The target was the damage-inducible protein DinB from Gemmatimonas, in a sequence that may cover only one domain of it. The binder was an 80-residue minibinder, changed by a few substitutions at a time, with each variant compared with the best design so far. Every structure and every outcome below was computed, and no experiment has tested whether any of these designs binds.

Target sequence: MNFSRLFDHLAWADQQALMAMASLDPQGTHHAEAVRLYAHLAGAAHTWCTRIAGRPTEHPVWPSLSLDEATALAQASVAGLRAAAAHGDLDRVVEYRNSAGQAFRNTVSDILTQVVLHGSYHRGQLALLARQGGGTPAVTDYIFYVRTLS

Starting binder sequence: SEEEEEAREELLEEMQEILERVEALLEEGKVSPEFAEYVKTQLALAKKLVDKGYLINAAFALDIIERQIDQAVERHRKSQ

Predicted starting complex, target first:
């Protein structure tokens, strides 16, 4: 698994989606929901980053954040996840509990894969919101990122 | 605010510097015309973030554009 390339795609894809949000009415419900979804991506990345690090999470998975606050949280969390991918043991088992107190065990590799795939799942929803709001949906598929490298 | 206006002006200057960098690389044959057009399109999208007041997002968009330029230059160098 080439996580360096996958996180390069994730960072690019998030920015494409964020730039597409500028095509929405900032007072509209589609823009508000897009902000909520992006904040969720930031909160999820933060949660996984803190679980890998063995630190307490500091935000809920669905945080109430402004777009700028969510962007800053996402960037900080992704930087930590990139460092774990580059310098950590991908086979290390991370133990954590969910909000219901249930215990789970996952490798760092599976957690990093989850972050990458979870981002793509919600960017599909962001593209739909942009279309429904009369904006311009971002195209964030991995192959389009690879084509920018040619 | 005065801080916000200064940040906006710095971002606009950075966009101009990125544009000049990619145009110079194109003239030197170090990036393709297709890549240079891609960069210009990305700068136009980042400008919309600045116009909407999303200055932190715009700053990160510019960071990504610059990393893509660095990667394109490195790919060209390795292909020589």
């Amino acid at each position: 698994m080439n996580f360096s390339r996958l996180f390069d795609h994730l960072a690019w894809a998030d920015q494409q989606a964020l730039m597409a949000m500028a095509s929405l009415d900032p007072q509209g419900t589609h823009h508000a929901e897009a902000v909520r979804l992006y904040a969720h991506l930031a909160g999820a990345a933060h949660t996984w980053c803190t679980r890998i690090a063995g630190r307490p999470t500091e935000h809920p998975v669905w945080p109430s954040l402004s777009l700028d606050e969510a962007t800053a949280l996402a960037q900080a969390s992704v930087a930590g996840l990139r460092a774990a991918a580059a310098h950590g043991d991908l086979d290390r088992v991370v133990e954590y509990r969910n909000s219901a107190g249930q215990a789970f065990r996952n490798t760092v590799s599976d957690i990093l894969t989850q972050v990458v795939l979870h981002g793509s799942y919600h960017r599909g929803q962001l593209a739909l919101l942009a279309r429904q709001g009369g904006g311009t949906p971002a195209v964030t598929d991995y192959i389009f990122y690879v084509r920018t490298l040619s | 605010s005065e801080e916000e206006e200064e940040a906006r002006e710095e971002l606009l200057e950075e966009m101009q510097e990125i544009l000049e960098r990619v145009e110079a690389l194109l003239e030197e044959g170090k990036v393709s015309p297709e890549f240079a057009e891609y960069v210009k399109t990305q700068l136009a999208l980042a400008k919309k973030l600045v116009d909407k007041g999303y200055l932190i997002n715009a700053a990160f968009a510019l960071d990504i554009i610059e990393r893509q330029i660095d990667q394109a230059v490195e790919r060209h160098r390795k292909s020589q």

The starting design was predicted to lie against the target mainly through its second and third helices. On helix 2, Y38 hydrogen-bonded to the target's W12 and packed against T148, Q42 hydrogen-bonded to Q16, L45 and L49 both covered M19, and K52 lay against A22. On helix 3, I56 touched D68, N57 hydrogen-bonded to T71, F60 rested on T71 and Q75, and I64 filled a patch formed by A11, W12 and Q15. Further along, Q68 hydrogen-bonded to T148 and Q71 to D8, while R75 sat close to the target's R5, a residue of the same charge.

The first variant carried I64V, in the middle of helix 3, and was predicted to bind about as well as the starting design, which therefore stayed in place. The shorter V64 kept its contacts with the target's A11 and W12 but lost Q15. Elsewhere, the binder's F60 gained contact with A11 and Q15, and F35 with T148, which may have made up for the smaller side chain.

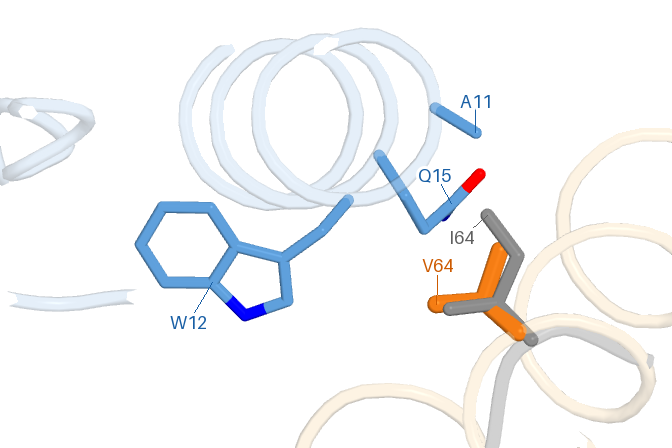
Close-up of I64V near target residues A11, W12 and Q15, with the old side chain in gray, the new one in orange and the target's residues in blue. Each close-up shows one of several predicted models, with close polar atoms joined by dashes; only those that persist from model to model count as bonds in the text.

N57V, near the start of helix 3, was predicted to strengthen binding greatly, and it was carried forward. N57 had hydrogen-bonded to the target's T71 and packed against it. V57 gave that up and instead lay on L18 and L67, while its backbone hydrogen-bonded to Q15. A nonpolar side chain probably suits these two leucines better than a polar amide does. The binder's R75 also gained a hydrogen bond to the backbone of L149.

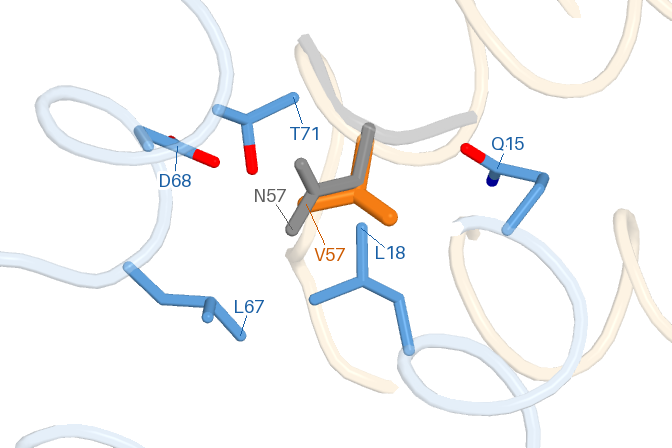
Close-up of N57V with target residues Q15, L18, L67, D68 and T71.

A61G, on helix 3, was predicted to leave binding about unchanged, so A61 was kept. The alanine had packed against the target's Q15, and glycine, with no side chain beyond a hydrogen, made almost no contact there. Such a small contact may simply have counted for little in this design.

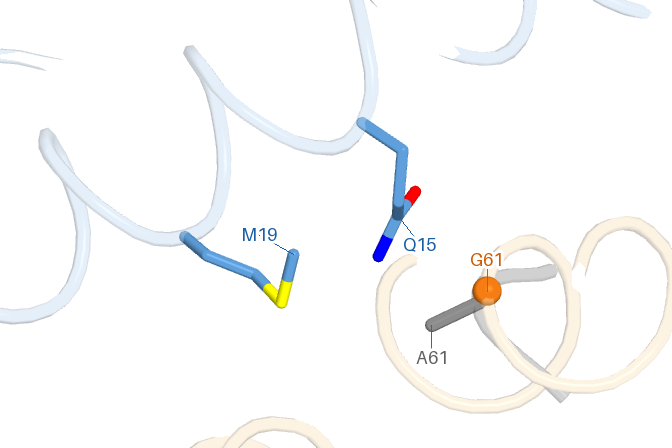
Close-up of A61G with target residues Q15 and M19.

Q71N, toward the end of helix 3, was predicted to weaken binding and was not kept. Q71 had hydrogen-bonded to the target's D8. N71 carries the same amide on a shorter side chain, and it lost that bond, making only a marginal contact with Y145. It may have been too short to reach D8 while offering little nonpolar surface in exchange.

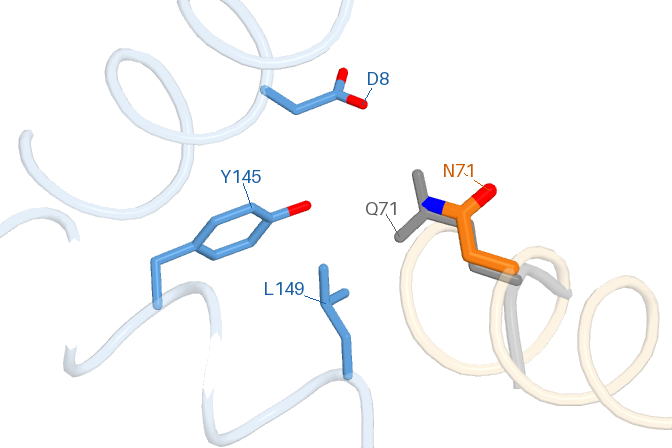
Close-up of Q71N with target residues D8, Y145 and L149.

The next variant combined Y38Q on helix 2 with F60Q on helix 3, and it was predicted to weaken binding severely. It was dropped. In the best design so far, Y38 hydrogen-bonded to the target's W12 and packed on T148, while F60 covered T71 and Q75. With both aromatic rings replaced, the model did not place the binder reliably, so no new contacts could be read. The pair alone cannot show which substitution did the harm.

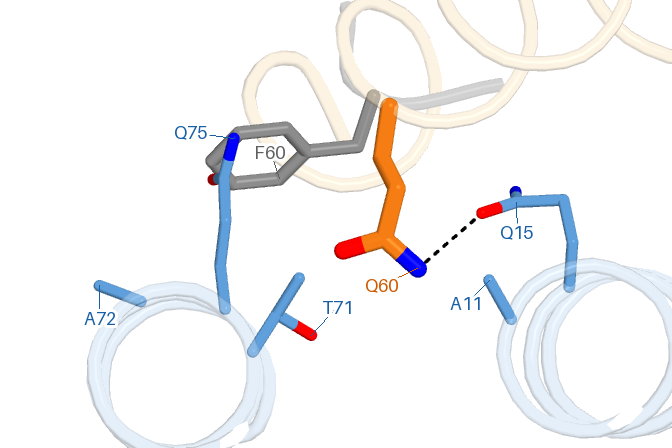
Close-up of F60Q with target residues A11, Q15, T71, A72 and Q75.

Y38N tested the helix 2 position by itself, and it too was predicted to weaken binding severely, leaving the best design so far unchanged. The hydrogen bond to the target's W12 and the packing on T148 again gave way to an unreliable placement. Asparagine is polar but has no aromatic ring, so the loss of tyrosine's broad surface is a likely reason. This result shows that changing Y38 can be enough to undo the predicted interface.

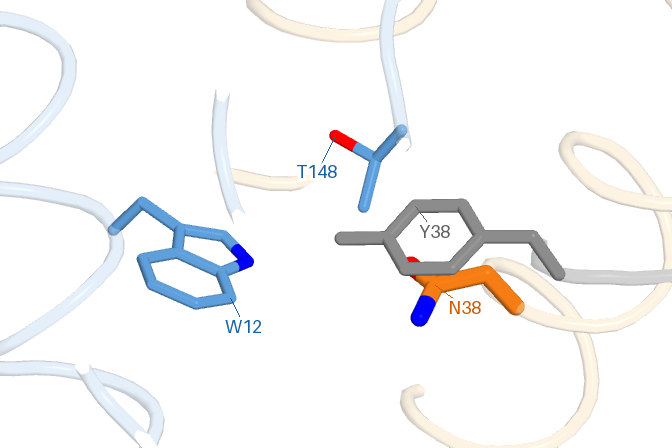
Close-up of Y38N with target residues W12 and T148.

F60N and Q71V, both on helix 3, were made together and were predicted to strengthen binding. Both were carried forward. N60 hydrogen-bonded to the target's Q15 and Q75 and still touched T71, where F60 had only packed on T71 and Q75. V71 gave up the hydrogen bond to D8 and lay against L149. A polar side chain among polar neighbors and a nonpolar one beside a leucine both make chemical sense, but the gain cannot be assigned to either. Other contacts shifted too: the binder's S32 gained a hydrogen bond to the backbone of S150, the backbones of L55 and I56 gained hydrogen bonds to D68, and R75 lost its bond to the backbone of L149.

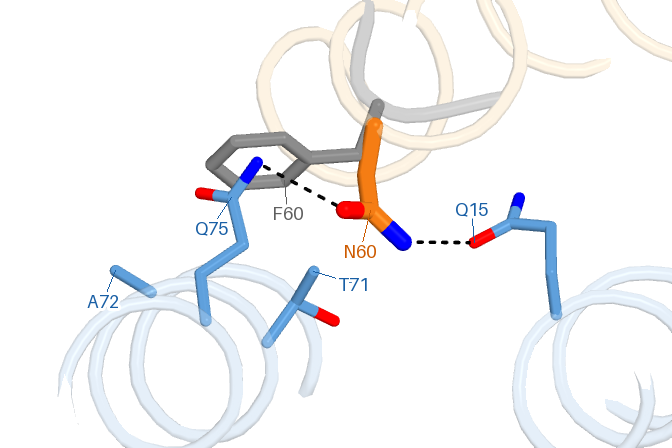
Close-up of F60N with target residues Q15, T71, A72 and Q75.

A61G was then made again, now alongside N60 and V71, and this time it was predicted to strengthen binding. It was carried forward. As before, the alanine's contact with the target's Q15 all but disappeared. A backbone hydrogen bond from L55 to D68 and the packing of V57 on T71 were also lost. These contacts do not explain the gain. The differing results suggest that the value of glycine here depends on the residues around it.

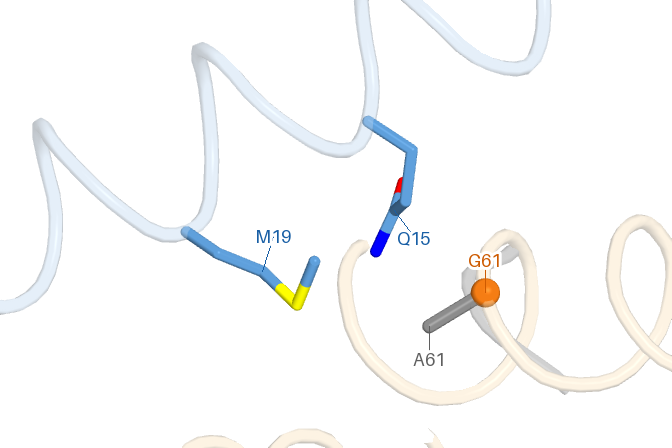
Close-up of A61G, in the design carrying N60 and V71, with target residues Q15 and M19.

I18V, on helix 1, was predicted to make no clear difference, and I18 was retained. Neither side chain had a steady contact with the target. The substitution only trimmed a nonpolar residue away from the interface, which fits the lack of effect.

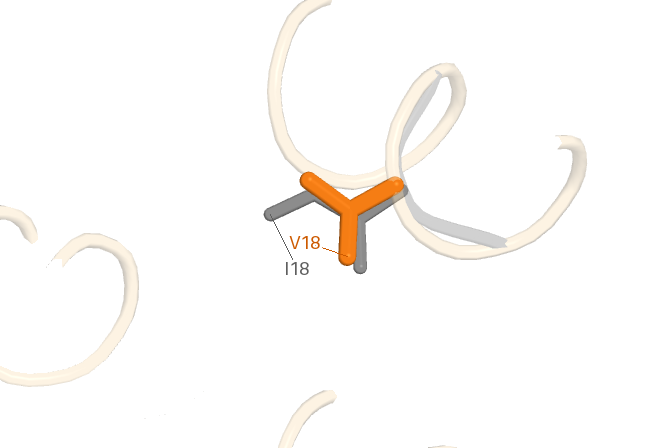
Close-up of I18V, where no target residue is close enough to be drawn.

V57A returned to the position near the start of helix 3 and was predicted to bind about as well as the best design so far, which kept V57. The backbone hydrogen bonds to the target's Q15 and D68 remained, as did the contact with L18, but the smaller alanine no longer reached L67. The binder's Y54 lost its hydrogen bond to H31, while L49 gained contact with L18 and K52 with A22. These small gains and losses may have balanced out.

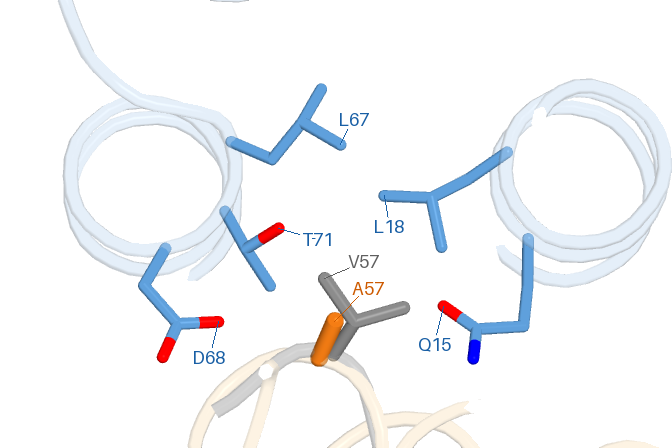
Close-up of V57A with target residues Q15, L18, L67, D68 and T71.

I56N and Q68M, both on helix 3, were predicted together to leave binding about unchanged, and neither was kept. I56 had touched the target's D68, T71 and A72. N56 kept only D68 but added a hydrogen bond to its backbone. Q68 had hydrogen-bonded to T148 and packed on Y145, whereas M68 lost the bond and spread over W12, Y145, T148 and L149. Each position exchanged one kind of contact for another, and an effect of one substitution could be hiding an opposite effect of the other.

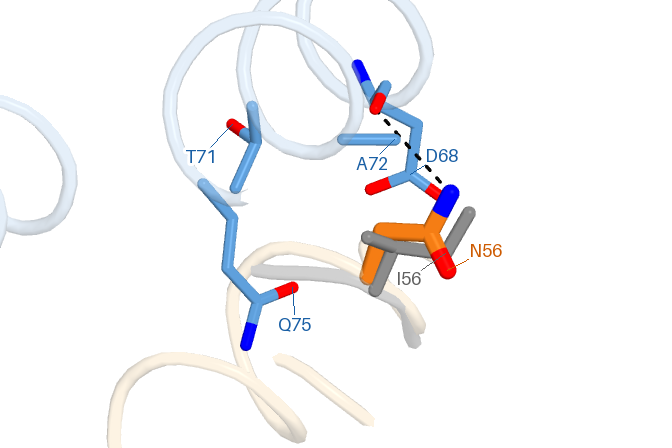
Close-up of I56N with target residues D68, T71, A72 and Q75.

Y54H, in the loop before helix 3, was predicted to weaken binding, so Y54 stayed. The tyrosine had packed on the target's A22 and L67 and hydrogen-bonded to H31. H54 kept only a faint contact with A22, and backbone hydrogen bonds from I56 and V57 to D68 were lost as well. Histidine's smaller, more polar ring probably covers this surface less well.

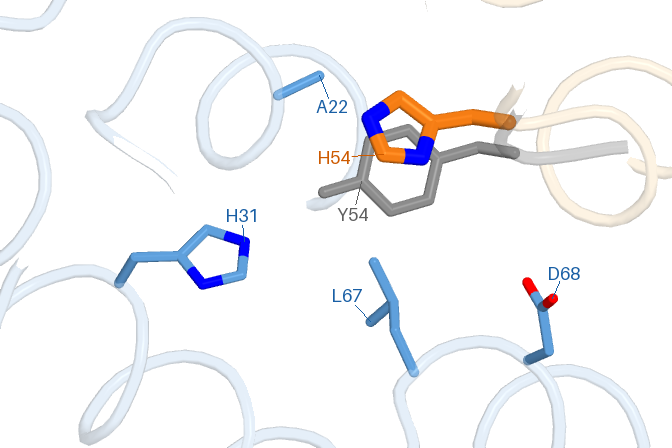
Close-up of Y54H with target residues A22, H31, L67 and D68.

Y54K, at the same loop position, was also predicted to weaken binding and was set aside. K54 made no steady contact with the target, so the packing on A22 and L67 and the hydrogen bond to H31 all went. V57 lost its contact with L67 too. A charged, flexible chain is likely a poor replacement for an aromatic ring against nonpolar neighbors.

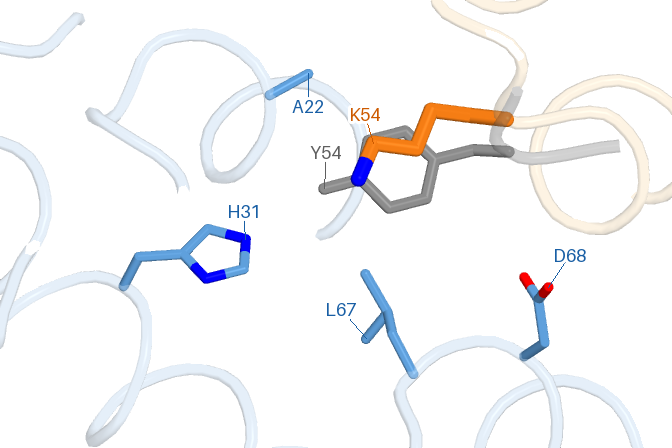
Close-up of Y54K with target residues A22, H31, L67 and D68.

V71R, toward the end of helix 3, was predicted to weaken binding, and V71 was kept. R71 still packed on the target's L149 and even formed a salt bridge with D8, so the contacts at this position do not account for the loss. One possibility is that D8, already paired with the binder's R67, had little to gain from a second positive charge.

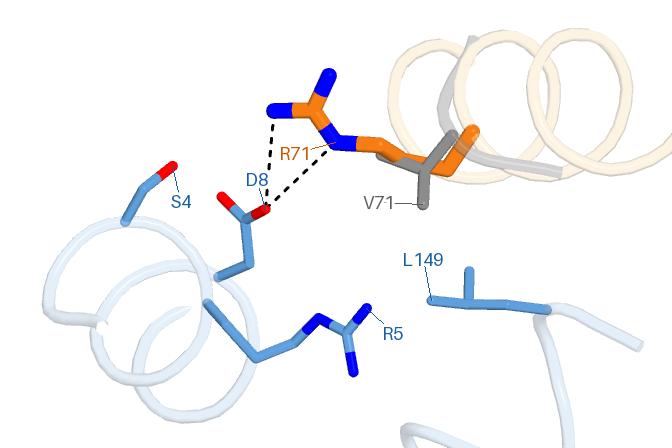
Close-up of V71R with target residues S4, R5, D8 and L149.

R67L, on helix 3, was predicted to weaken binding and was not adopted. R67 had packed on the target's D8 and formed a salt bridge with it, while L67 scarcely met D8 at all. A nonpolar side chain cannot answer a negative charge, which is the likely reason.

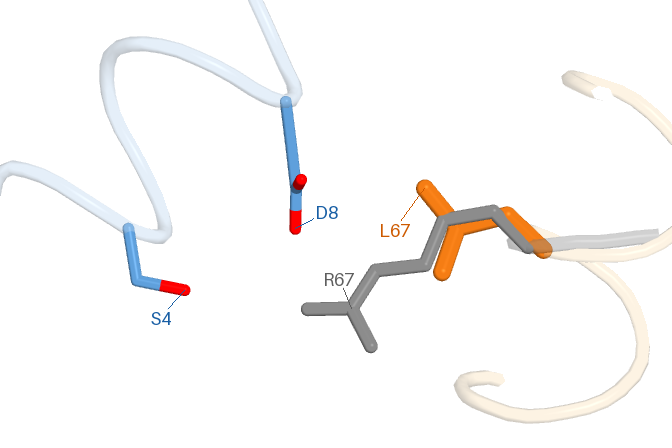
Close-up of R67L with target residues S4 and D8.

V57T was predicted to make no clear difference, and V57 was kept. The binder's T57 retained the contacts with the target's L18 and L67 and the backbone hydrogen bonds to Q15 and D68. It also touched T71 and added side-chain hydrogen bonds to D68 and T71. Threonine is close to valine in size and keeps a methyl group, which may be why the two ranked alike, but the extra bonds brought no predicted benefit.

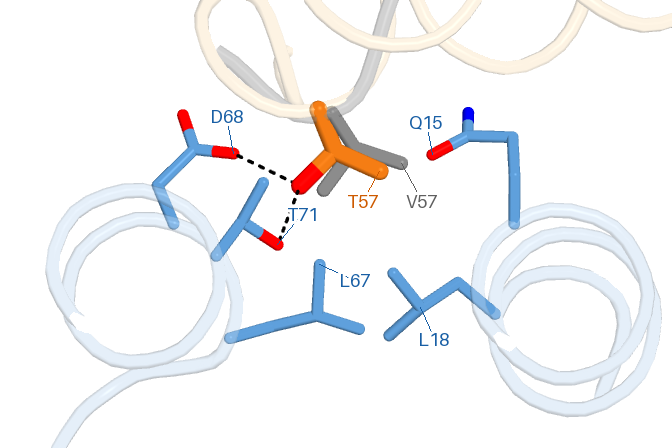
Close-up of V57T with target residues Q15, L18, L67, D68 and T71.

The last variant combined L26A on helix 1 with I56N, R67H and R75E on helix 3. It was predicted to strengthen binding, and all four substitutions were carried forward. Position 26 had no steady contact with the target before or after. N56 hydrogen-bonded to D68 but gave up T71 and A72. H67 replaced the salt bridge to D8 with a hydrogen bond. R75 had packed on L149 while facing the like charge of R5, and E75 formed a salt bridge with R5 instead. Turning that repulsion into attraction is a plausible source of the gain, though the four were never separated.

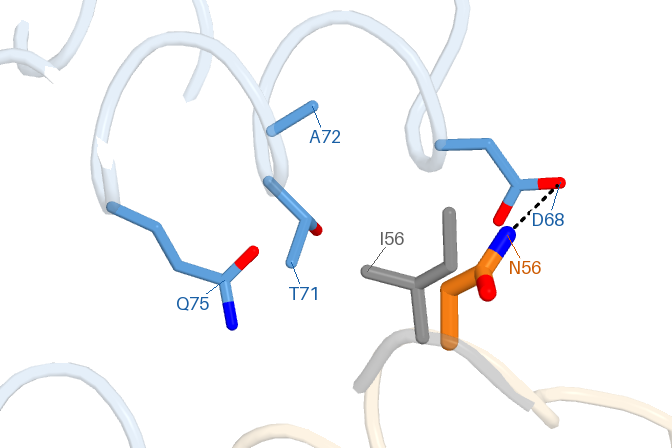
Close-up of I56N, in the variant that also carried L26A, R67H and R75E, with target residues D68, T71, A72 and Q75.

That variant was the best design overall, predicted to bind far more strongly than the starting one. It differed from the start by L26A, I56N, N57V, F60N, A61G, R67H, Q71V and R75E.

Final binder sequence: SEEEEEAREELLEEMQEILERVEALAEEGKVSPEFAEYVKTQLALAKKLVDKGYLNVAANGLDIIEHQIDVAVEEHRKSQ

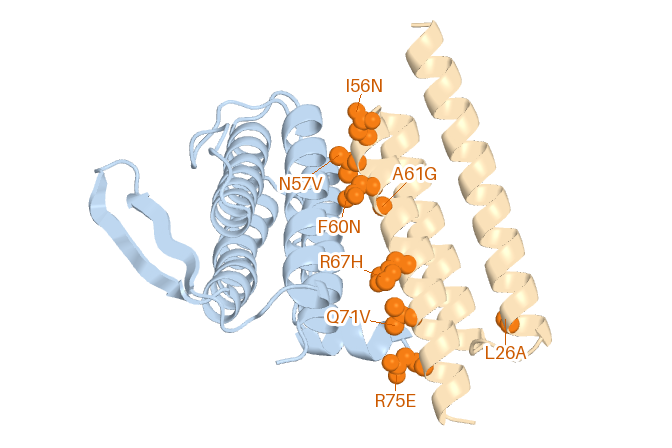
The whole final complex, with the target in pale blue, the binder in pale orange and the side chains that differ from the start as orange spheres.

Taken together, the predictions favored a binder that meets this target with two aromatic anchors, a few nonpolar contacts and well-matched charges. Y38 mattered most clearly: it should stay a tyrosine against W12 and T148, since asparagine alone was severely harmful. Y54 should also stay, because neither histidine nor lysine covered A22 and L67 or kept the bond to H31. Position 57 wants a small side chain with some nonpolar character beside L18 and L67. Valine, alanine and threonine ranked about alike there, and asparagine was far worse than valine.

Near D8, position 67 wants a side chain that can bond to the acid. Arginine and histidine both did so, and leucine did not. At position 71, beside L149, valine is favored over arginine, and asparagine is best avoided. Asparagine at 60 and glutamate at 75, facing R5, appeared only in improved combinations, so their individual worth remains likely but unproven. The same doubt covers asparagine at 56, which came with no clear change in one combination and a gain in another. Glycine at 61 helped only once other substitutions were in place, a reminder that a substitution with no effect in one design may be worth trying again in a later one. Q42, L45, L49 and K52 kept their places on helix 2 throughout, but they were never varied, so their importance can only be presumed from their contacts.